# Design review: a minibinder for THO complex subunit 7

The target is THO complex subunit 7 homolog isoform X5 from Dermacentor albipictus, possibly just one domain of it.

Target sequence: MAPVSEDEIIRRKLLIDGDGMGDDRRLNMLLKVFLKWCMTDDDTEEENSKMVYERMLMTLAQCEFSISKSQHVLAMNDAEMKNYEQLYREIEYDALAKVIAKQPDRRGMLSQLECLEKEIHSLQQSQQALDSRLEHRRRQFHVLLTSVCELGRILKDEENGDVESQAMDTA

Starting binder: RSRKKIELILLIAPRMRRVVLRRYPVRARSLSYRGDGDHPDSPDYDRLLRKALSFIDKLIEAARKAV

This is the structural model for those sequences.
Amino acid sequence: MAPVSEDEIIRRKLLIDGDGMGDDRRLNMLLKVFLKWCMTDDDTEEENSKMVYERMLMTLAQCEFSISKSQHVLAMNDAEMKNYEQLYREIEYDALAKVIAKQPDRRGMLSQLECLEKEIHSLQQSQQALDSRLEHRRRQFHVLLTSVCELGRILKDEENGDVESQAMDTA
Amino acid sequence: RSRKKIELILLIAPRMRRVVLRRYPVRARSLSYRGDGDHPDSPDYDRLLRKALSFIDKLIEAARKAV
């Protein structure tokens, strides 16, 4: 058994947070350029429109790569977290079994078992809560696809009617 | 809308939709690890991502109707 070093914990944190703001800014910029490109009339600026589209493809590829990297890091961290939880439970069970085998005071041991059972139950409840939050987030993502049509209508109405910050014309 | 632009939209928009959708789970986990919330655009950025996803879906639907 090798304990997880502080350096490894810090390294994992940096992988998760390392370029998160840069990734968000890149995606935000890409989305703004895409919106502007969709509203731009092709007939007067075909060369510029083509150059913008090619730049969007390159930026999109960068976003796809960066998000794929972040997903691998998060999946790795999730797997390691589950491994540590299982190892902790095994160490706790081994320690409990050793105490039970000695059994110098039955009432003290029963009290310790009760405390450990409460702690195990609390940890199980926390794990169930995390699983419920993950399931809730999965349901929210499915509902997000449905809600996107409604928000898209609101956003389209806003763009068609009155888009102040962009060069979109709505007659 | 020109036919060429509609084809370009149908090529790029699904990829942009996918990137936005995949960013949500990664971002949510990253925020839970930061604790301090030193991400200055977090609430506004989530709203931007939702609006962008909505717009992209409307755009894909409109492009399919134009074909």

All structures and outcomes here are model predictions, plausible but untested by experiment.

## Candidate 1

V19K with Y33F, both in binder helix 1, ranked far below the starting design. V19 had rested against target L60, E64 and I67, and Y33 against target M81. The model could not place the candidate reliably. A charge beside those nonpolar target residues may have been costly, but the two replacements were not separated.

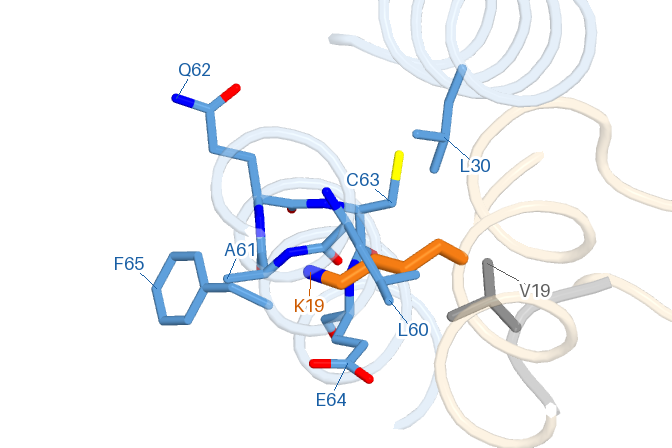
V19K laid onto the earlier pose near target L60 and E64, with the old side chain gray, the new one orange and target residues blue. Each close-up shows one of several predicted models, with close polar atoms joined by dashes; some don't hold up in repeat predictions, and the text doesn't count them.

## Candidate 2

I12L with Y45I ranked level with the current lead and was not kept. In helix 1, leucine preserved isoleucine's contacts with target F34, Y53, M56, L57 and L60. In helix 2, I45 still touched target D24 but, lacking a hydroxyl, lost the hydrogen bond to its backbone.

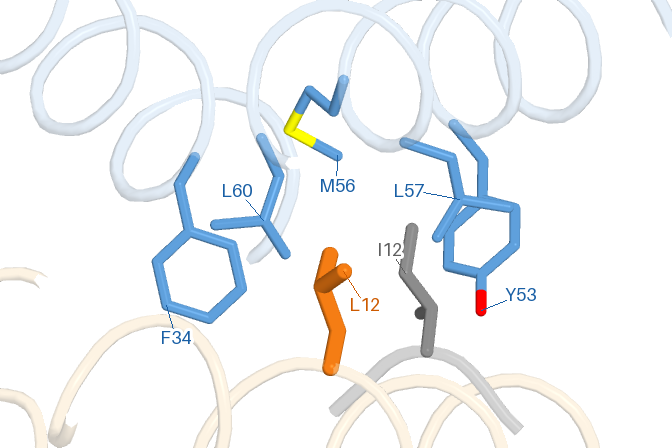
I12L among target F34, Y53, M56, L57 and L60.

## Candidate 3

K5E, L11F, A28Y and A52Q were together expected to hurt binding. No dependable pose emerged. K5, early in helix 1, had paired with target D42 and hydrogen-bonded to the target backbone at W37 and T40, so glutamate may have been repelled there. Binder A52 had lain against target L31, while L11 and A28 had made little contact.

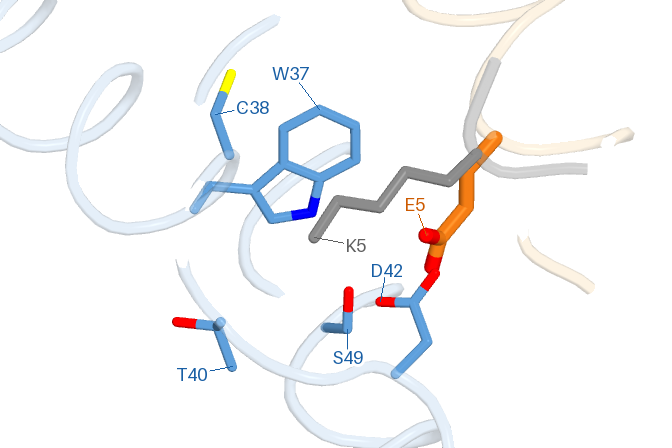
K5E laid onto the earlier pose near target W37, T40 and D42.

## Candidate 4

R22M with R23H ranked higher and became the current lead. Midway along helix 1, M22 gave up arginine's hydrogen bond to target Q71 and settled against target I67, a suitable nonpolar partner. H23 exchanged the salt bridge with target D24 for a hydrogen bond, kept target L27 and I67, and added target D23. The pose shifted, and binder R34 paired with target D17, so no single change could be credited.

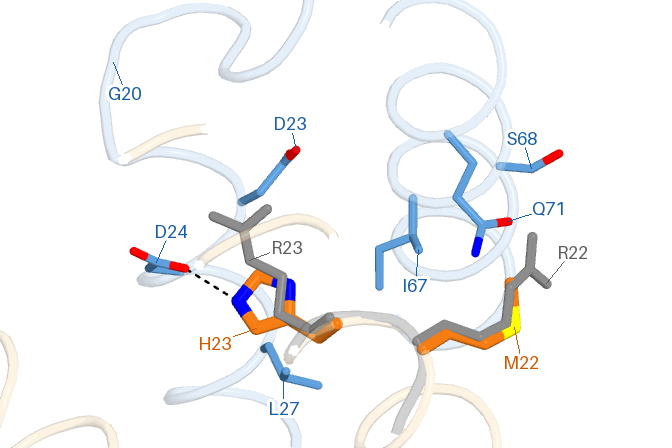
R23H and R22M near target D23, D24, L27, I67 and Q71.

## Candidate 5

R15Y with M16E was predicted to destabilize the complex severely. In helix 1, R15 had formed a salt bridge with target E64, and M16 had nestled against target L30, F34 and L60. The new pose was uncertain, but burying a carboxylate in that hydrophobic patch was a plausible cause.

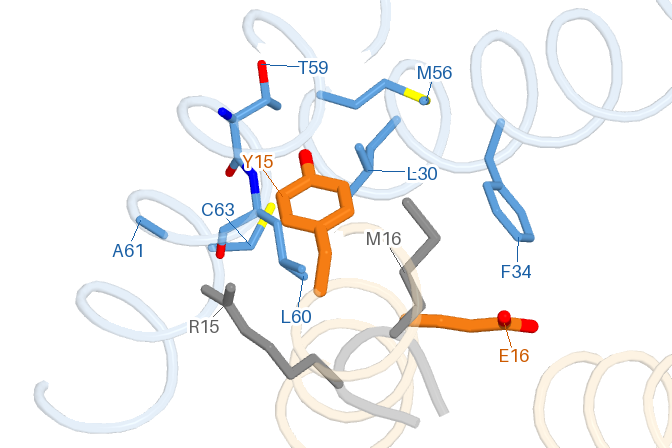
R15Y and M16E laid onto the earlier pose near target L30, F34 and L60.

## Candidate 6

L11I, R18Q, R29A and R34K, all in helix 1, left the ranking essentially unchanged and were not adopted. A29 stayed against target L74 without arginine's salt bridge to target D78, and K34 lost the pairing with target D17. Binder positions 11 and 18 remained peripheral. Neither bridge appeared essential.

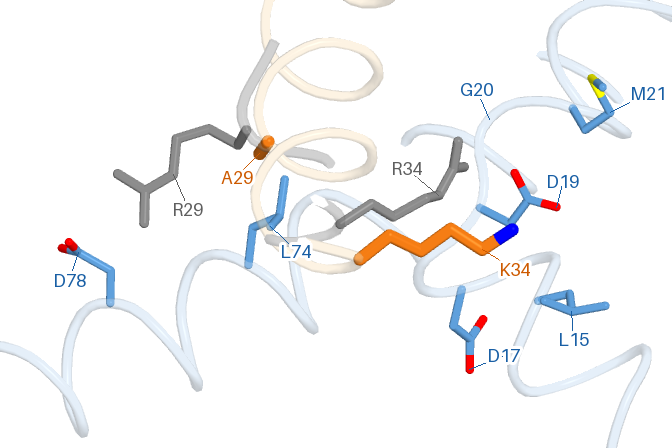
R34K and R29A near target D17, L74 and D78.

## Candidate 7

With Y33Q and D46A, the candidate was expected to be a stronger binder, and it took over as the current lead. Late in helix 1, Y33 had touched target I16, L74 and N77 and hydrogen-bonded to target D78, whereas Q33 only grazed N77. Binder position 46, in helix 2, had no steady contact either way. These local contacts did not explain the gain, though the shifted pose brought binder V19 against target C63 and I67, and binder R1 against target D43.

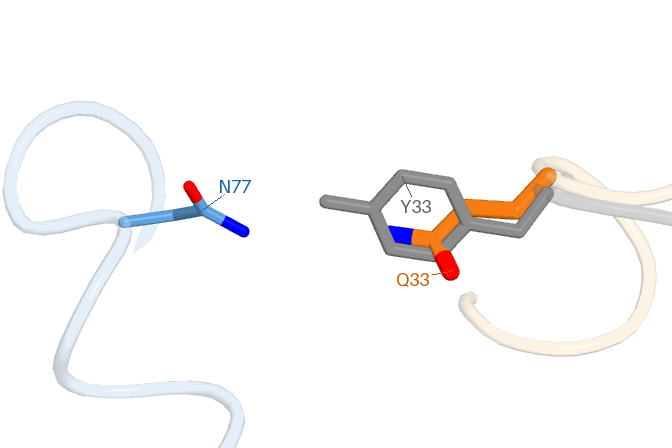
Y33Q beside target N77, with the old binder laid onto the new pose.

## Candidate 8

A52L with K58L, both in helix 2, ranked lower. L52 reached target L35 as well as L31, and the previously free position 58 brushed target L116. However, the pose moved, separating binder R1 from target D43 and binder Y45 from target D24. Extra bulk at 52 may have nudged the binder out of place.

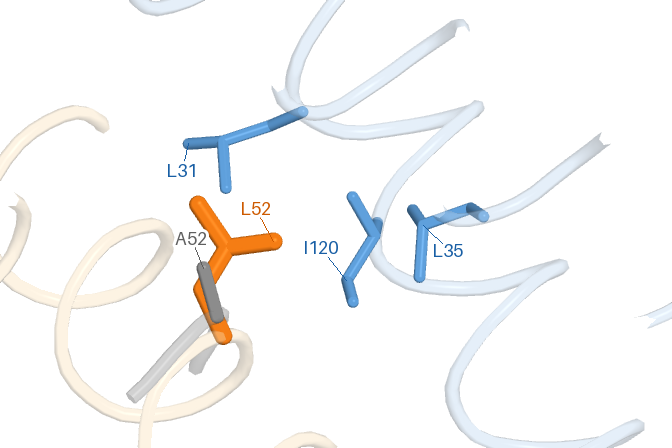
A52L near target L31 and L35, with the old binder laid onto the new pose.

## Candidate 9

Combining L8K, R17D, P25V and A66V gave what was expected to be a much weaker binder. It adopted a different pose, in which binder D17 paired with target R138 and binder V66 met target C38, while position 25 stayed free. K8, in helix 1, still lay against target W37 and Y53 but lost the backbone hydrogen bond to Y53. Those aromatic rings may suit leucine better than a charged residue.

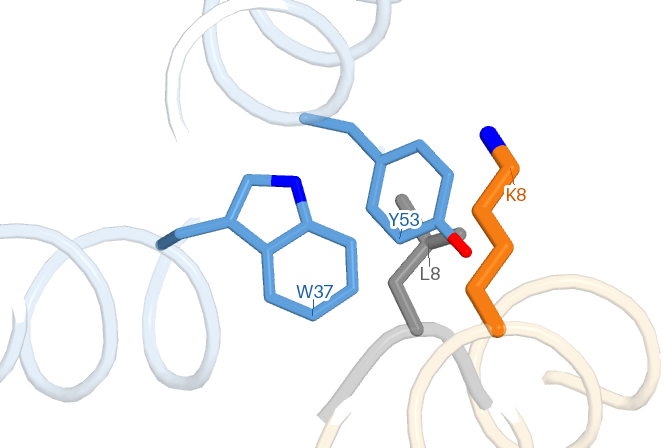
L8K near target W37 and Y53, with the old binder laid onto the new pose.

## Candidate 10

K5H, R15E, Y24F and P25D, all in helix 1, were expected neither to help nor to hurt, and were dropped. H5 retained only its packing and backbone hydrogen bond with target W37. E15 lost the salt bridge to target E64, but binder R18 took it over, perhaps compensating. Binder positions 24 and 25 stayed clear of the target.

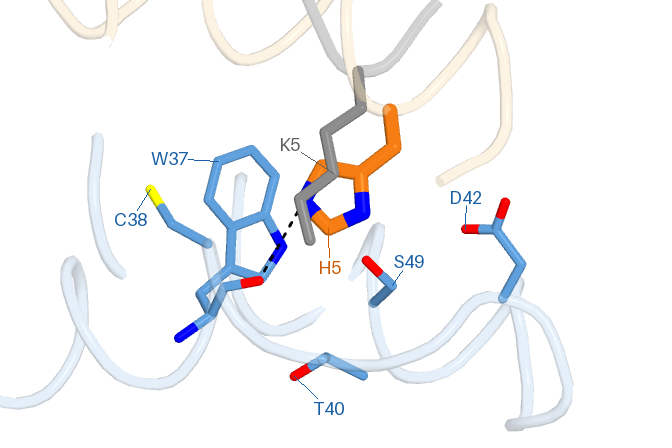
K5H near target W37, C38, T40 and D42.

## Candidate 11

I9N with L59R was expected to hurt binding greatly. N9, in helix 1, stayed on target W37 and added a hydrogen bond to it. R59, in helix 2, left target F34 and bonded to the backbone of target C38. The new polar bonds probably could not repay the loss of hydrophobic side chains beside two aromatic rings.

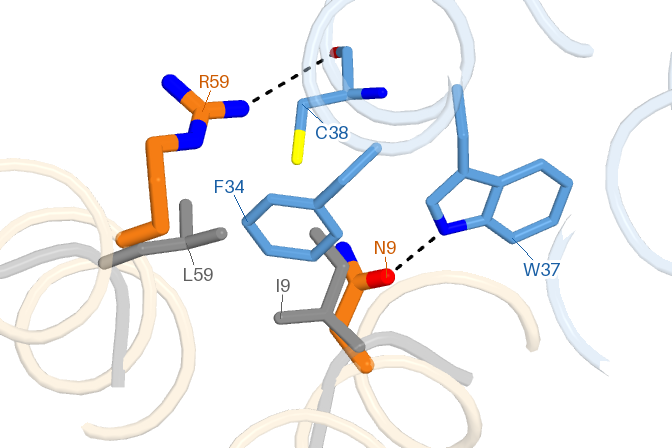
L59R and I9N near target F34, W37 and C38, with the old binder laid onto the new pose.

## Candidate 12

L21V with I56L made no real difference to the ranking, so the current lead stood. Binder position 21, in helix 1, remained off the interface. In helix 2, L56 sat more firmly on target F34 than isoleucine had, while binder Y45 lost a hydrogen bond to target N28.

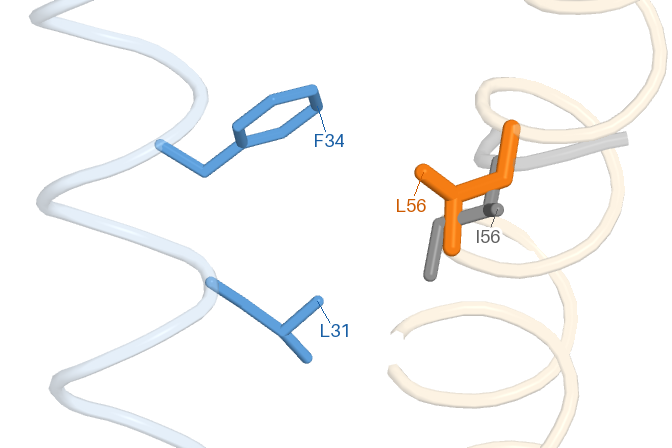
I56L beside target L31 and F34.

## Candidate 13

L11H, F55Y, K58M and L59I were jointly predicted to stabilize the complex, making this the current lead. In helix 1, H11 hydrogen-bonded to target Y53, which leucine had only skimmed. In helix 2, Y55 stayed on target L35, M58 brushed target K156, and I59 covered target C38 as well as F34. Binder I9 also gained target C38, and binder I12 gained target F34. Fuller nonpolar packing and the new hydrogen bond may both have contributed.

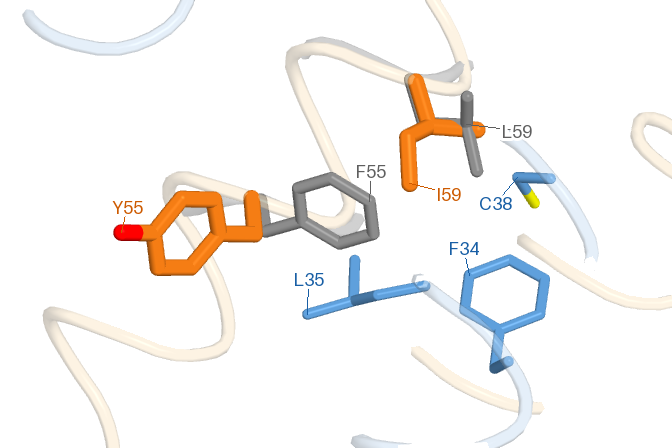
L59I and F55Y near target F34, L35 and C38, with the old binder laid onto the new pose.

## Candidate 14

M22R with L48Y ranked below the current lead. R22 kept target I67 and restored the hydrogen bond to target Q71, while Y48, in helix 2, newly reached target N28. Yet binder H23, Y24 and Y45 lost interactions with target I67, L27 and D24, respectively. The result agreed with candidate 4 in favoring methionine at 22, although neither isolated it.

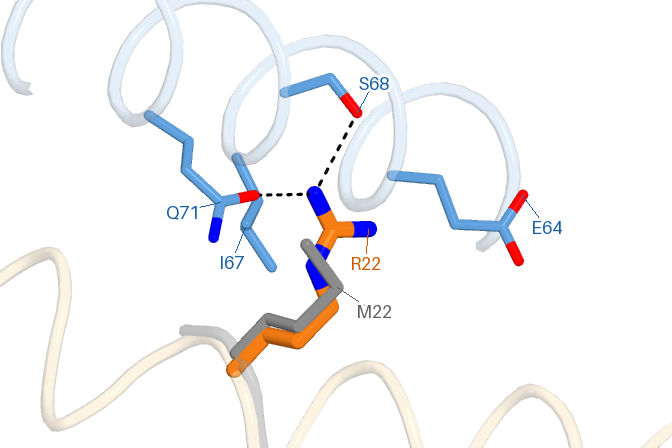
M22R near target I67 and Q71, with the old binder laid onto the new pose.

## Candidate 15

K4M, M16R, V26L and L53I together ranked far lower. No trustworthy pose was found. In helix 1, M16 had lain against target L30 and F34, and V26 against target Q71, whereas binder K4 and L53 had made little or no contact. Alongside candidate 5, this suggested that position 16 tolerated neither charge.

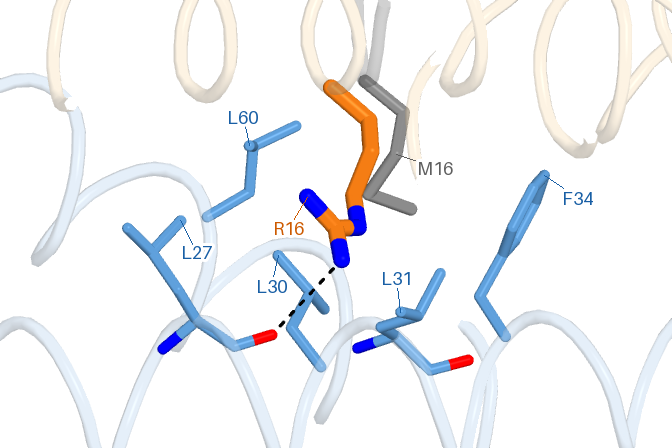
M16R near target L30, L31, F34 and L60.

## Candidate 16

For R29E with I56V, predicted binding was about the same, and neither was retained. E29, in helix 1, still touched target L74 but lost the salt bridge to target D78, which again looked dispensable. The smaller V56, in helix 2, gave up only a glancing contact with target F34.

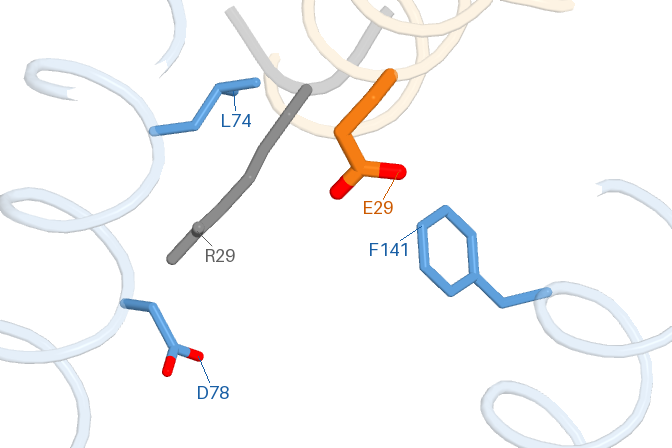
R29E near target L74 and D78.

## Candidate 17

L8W, V19H, V20L and H23R, all in helix 1, were predicted to destabilize the complex. W8 added target S49 and K50, H19 traded target E64 for C63, and L20 moved from target L31 to L27. R23 regained the salt bridge to target D24 but left target I67, as did binder M22. The larger side chains may have displaced the helix.

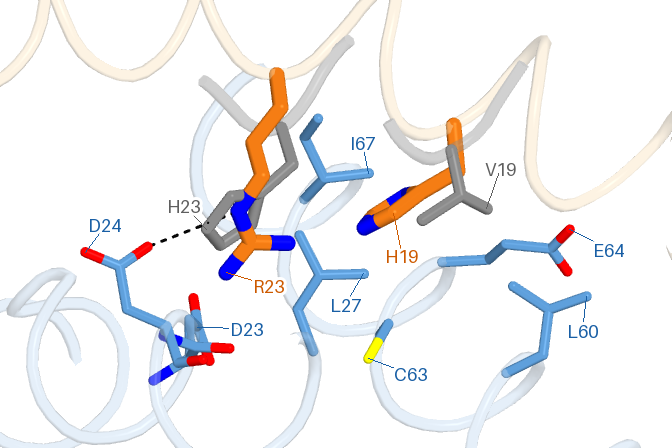
H23R and V19H near target D24, L27, L60 and I67.

## Candidate 18

I12L with A52L was expected to yield a far weaker binder. L12 lost target M56 and L60, L52 only skimmed target L31 and R11, and binder Y45 came away from target D24. I12L had been tolerated in candidate 2, whereas A52L had also featured in a lower-ranked design, so suspicion fell on bulk at 52, possibly compounded by L12.

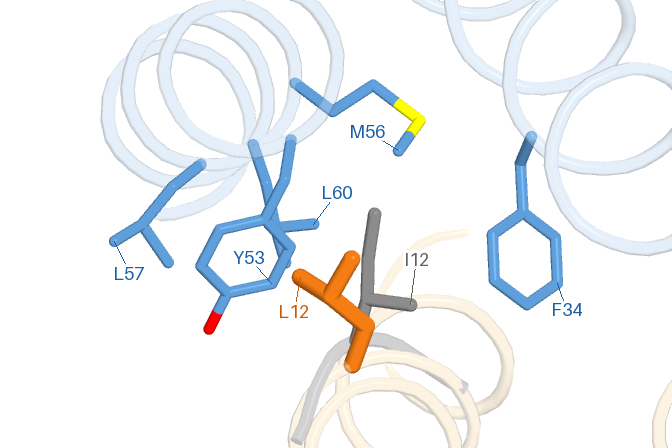
I12L among target F34, Y53, M56, L57 and L60, with the old binder laid onto the new pose.

## The resulting design

Candidate 13 was the best overall and ranked far above the start, with a confidently predicted interface. It carried L11H, R22M, R23H, Y33Q, D46A, F55Y, K58M and L59I.

Final binder: RSRKKIELILHIAPRMRRVVLMHYPVRARSLSQRGDGDHPDSPDYARLLRKALSYIDMIIEAARKAV

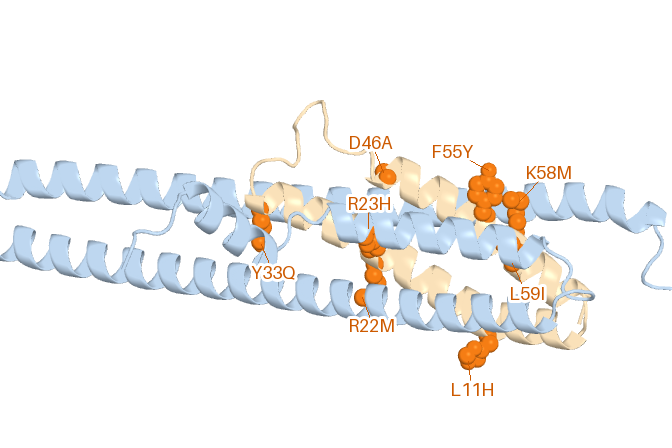
The final complex, with the target pale blue, the binder pale orange and side chains that differ from the start as orange spheres.

## What the target wants

The predictions favored a hydrophobic stripe along binder helix 1: L8 and I9 on target W37, I12 among target F34, Y53, M56, L57 and L60, M16 on target L30 and F34, and compact valines at 19 and 20 against target L60 and L31. M22 and H23 suited the patch around target I67. From helix 2, they favored an aromatic residue at 55 on target L35 and an aliphatic one at 59 on target F34 and C38.

Hydrogen bonds were favored around this core, from binder K5 to the target backbone at W37, H11 to target Y53 and H23 to target D24. Salt bridges from binder positions 29 and 34 appeared optional.

The predictions argued against charged or polar residues at binder positions 8, 9, 16, 19 and 59, glutamate at 5, and enlarging A52. Because replacements always came in groups, each of these preferences remains an inference.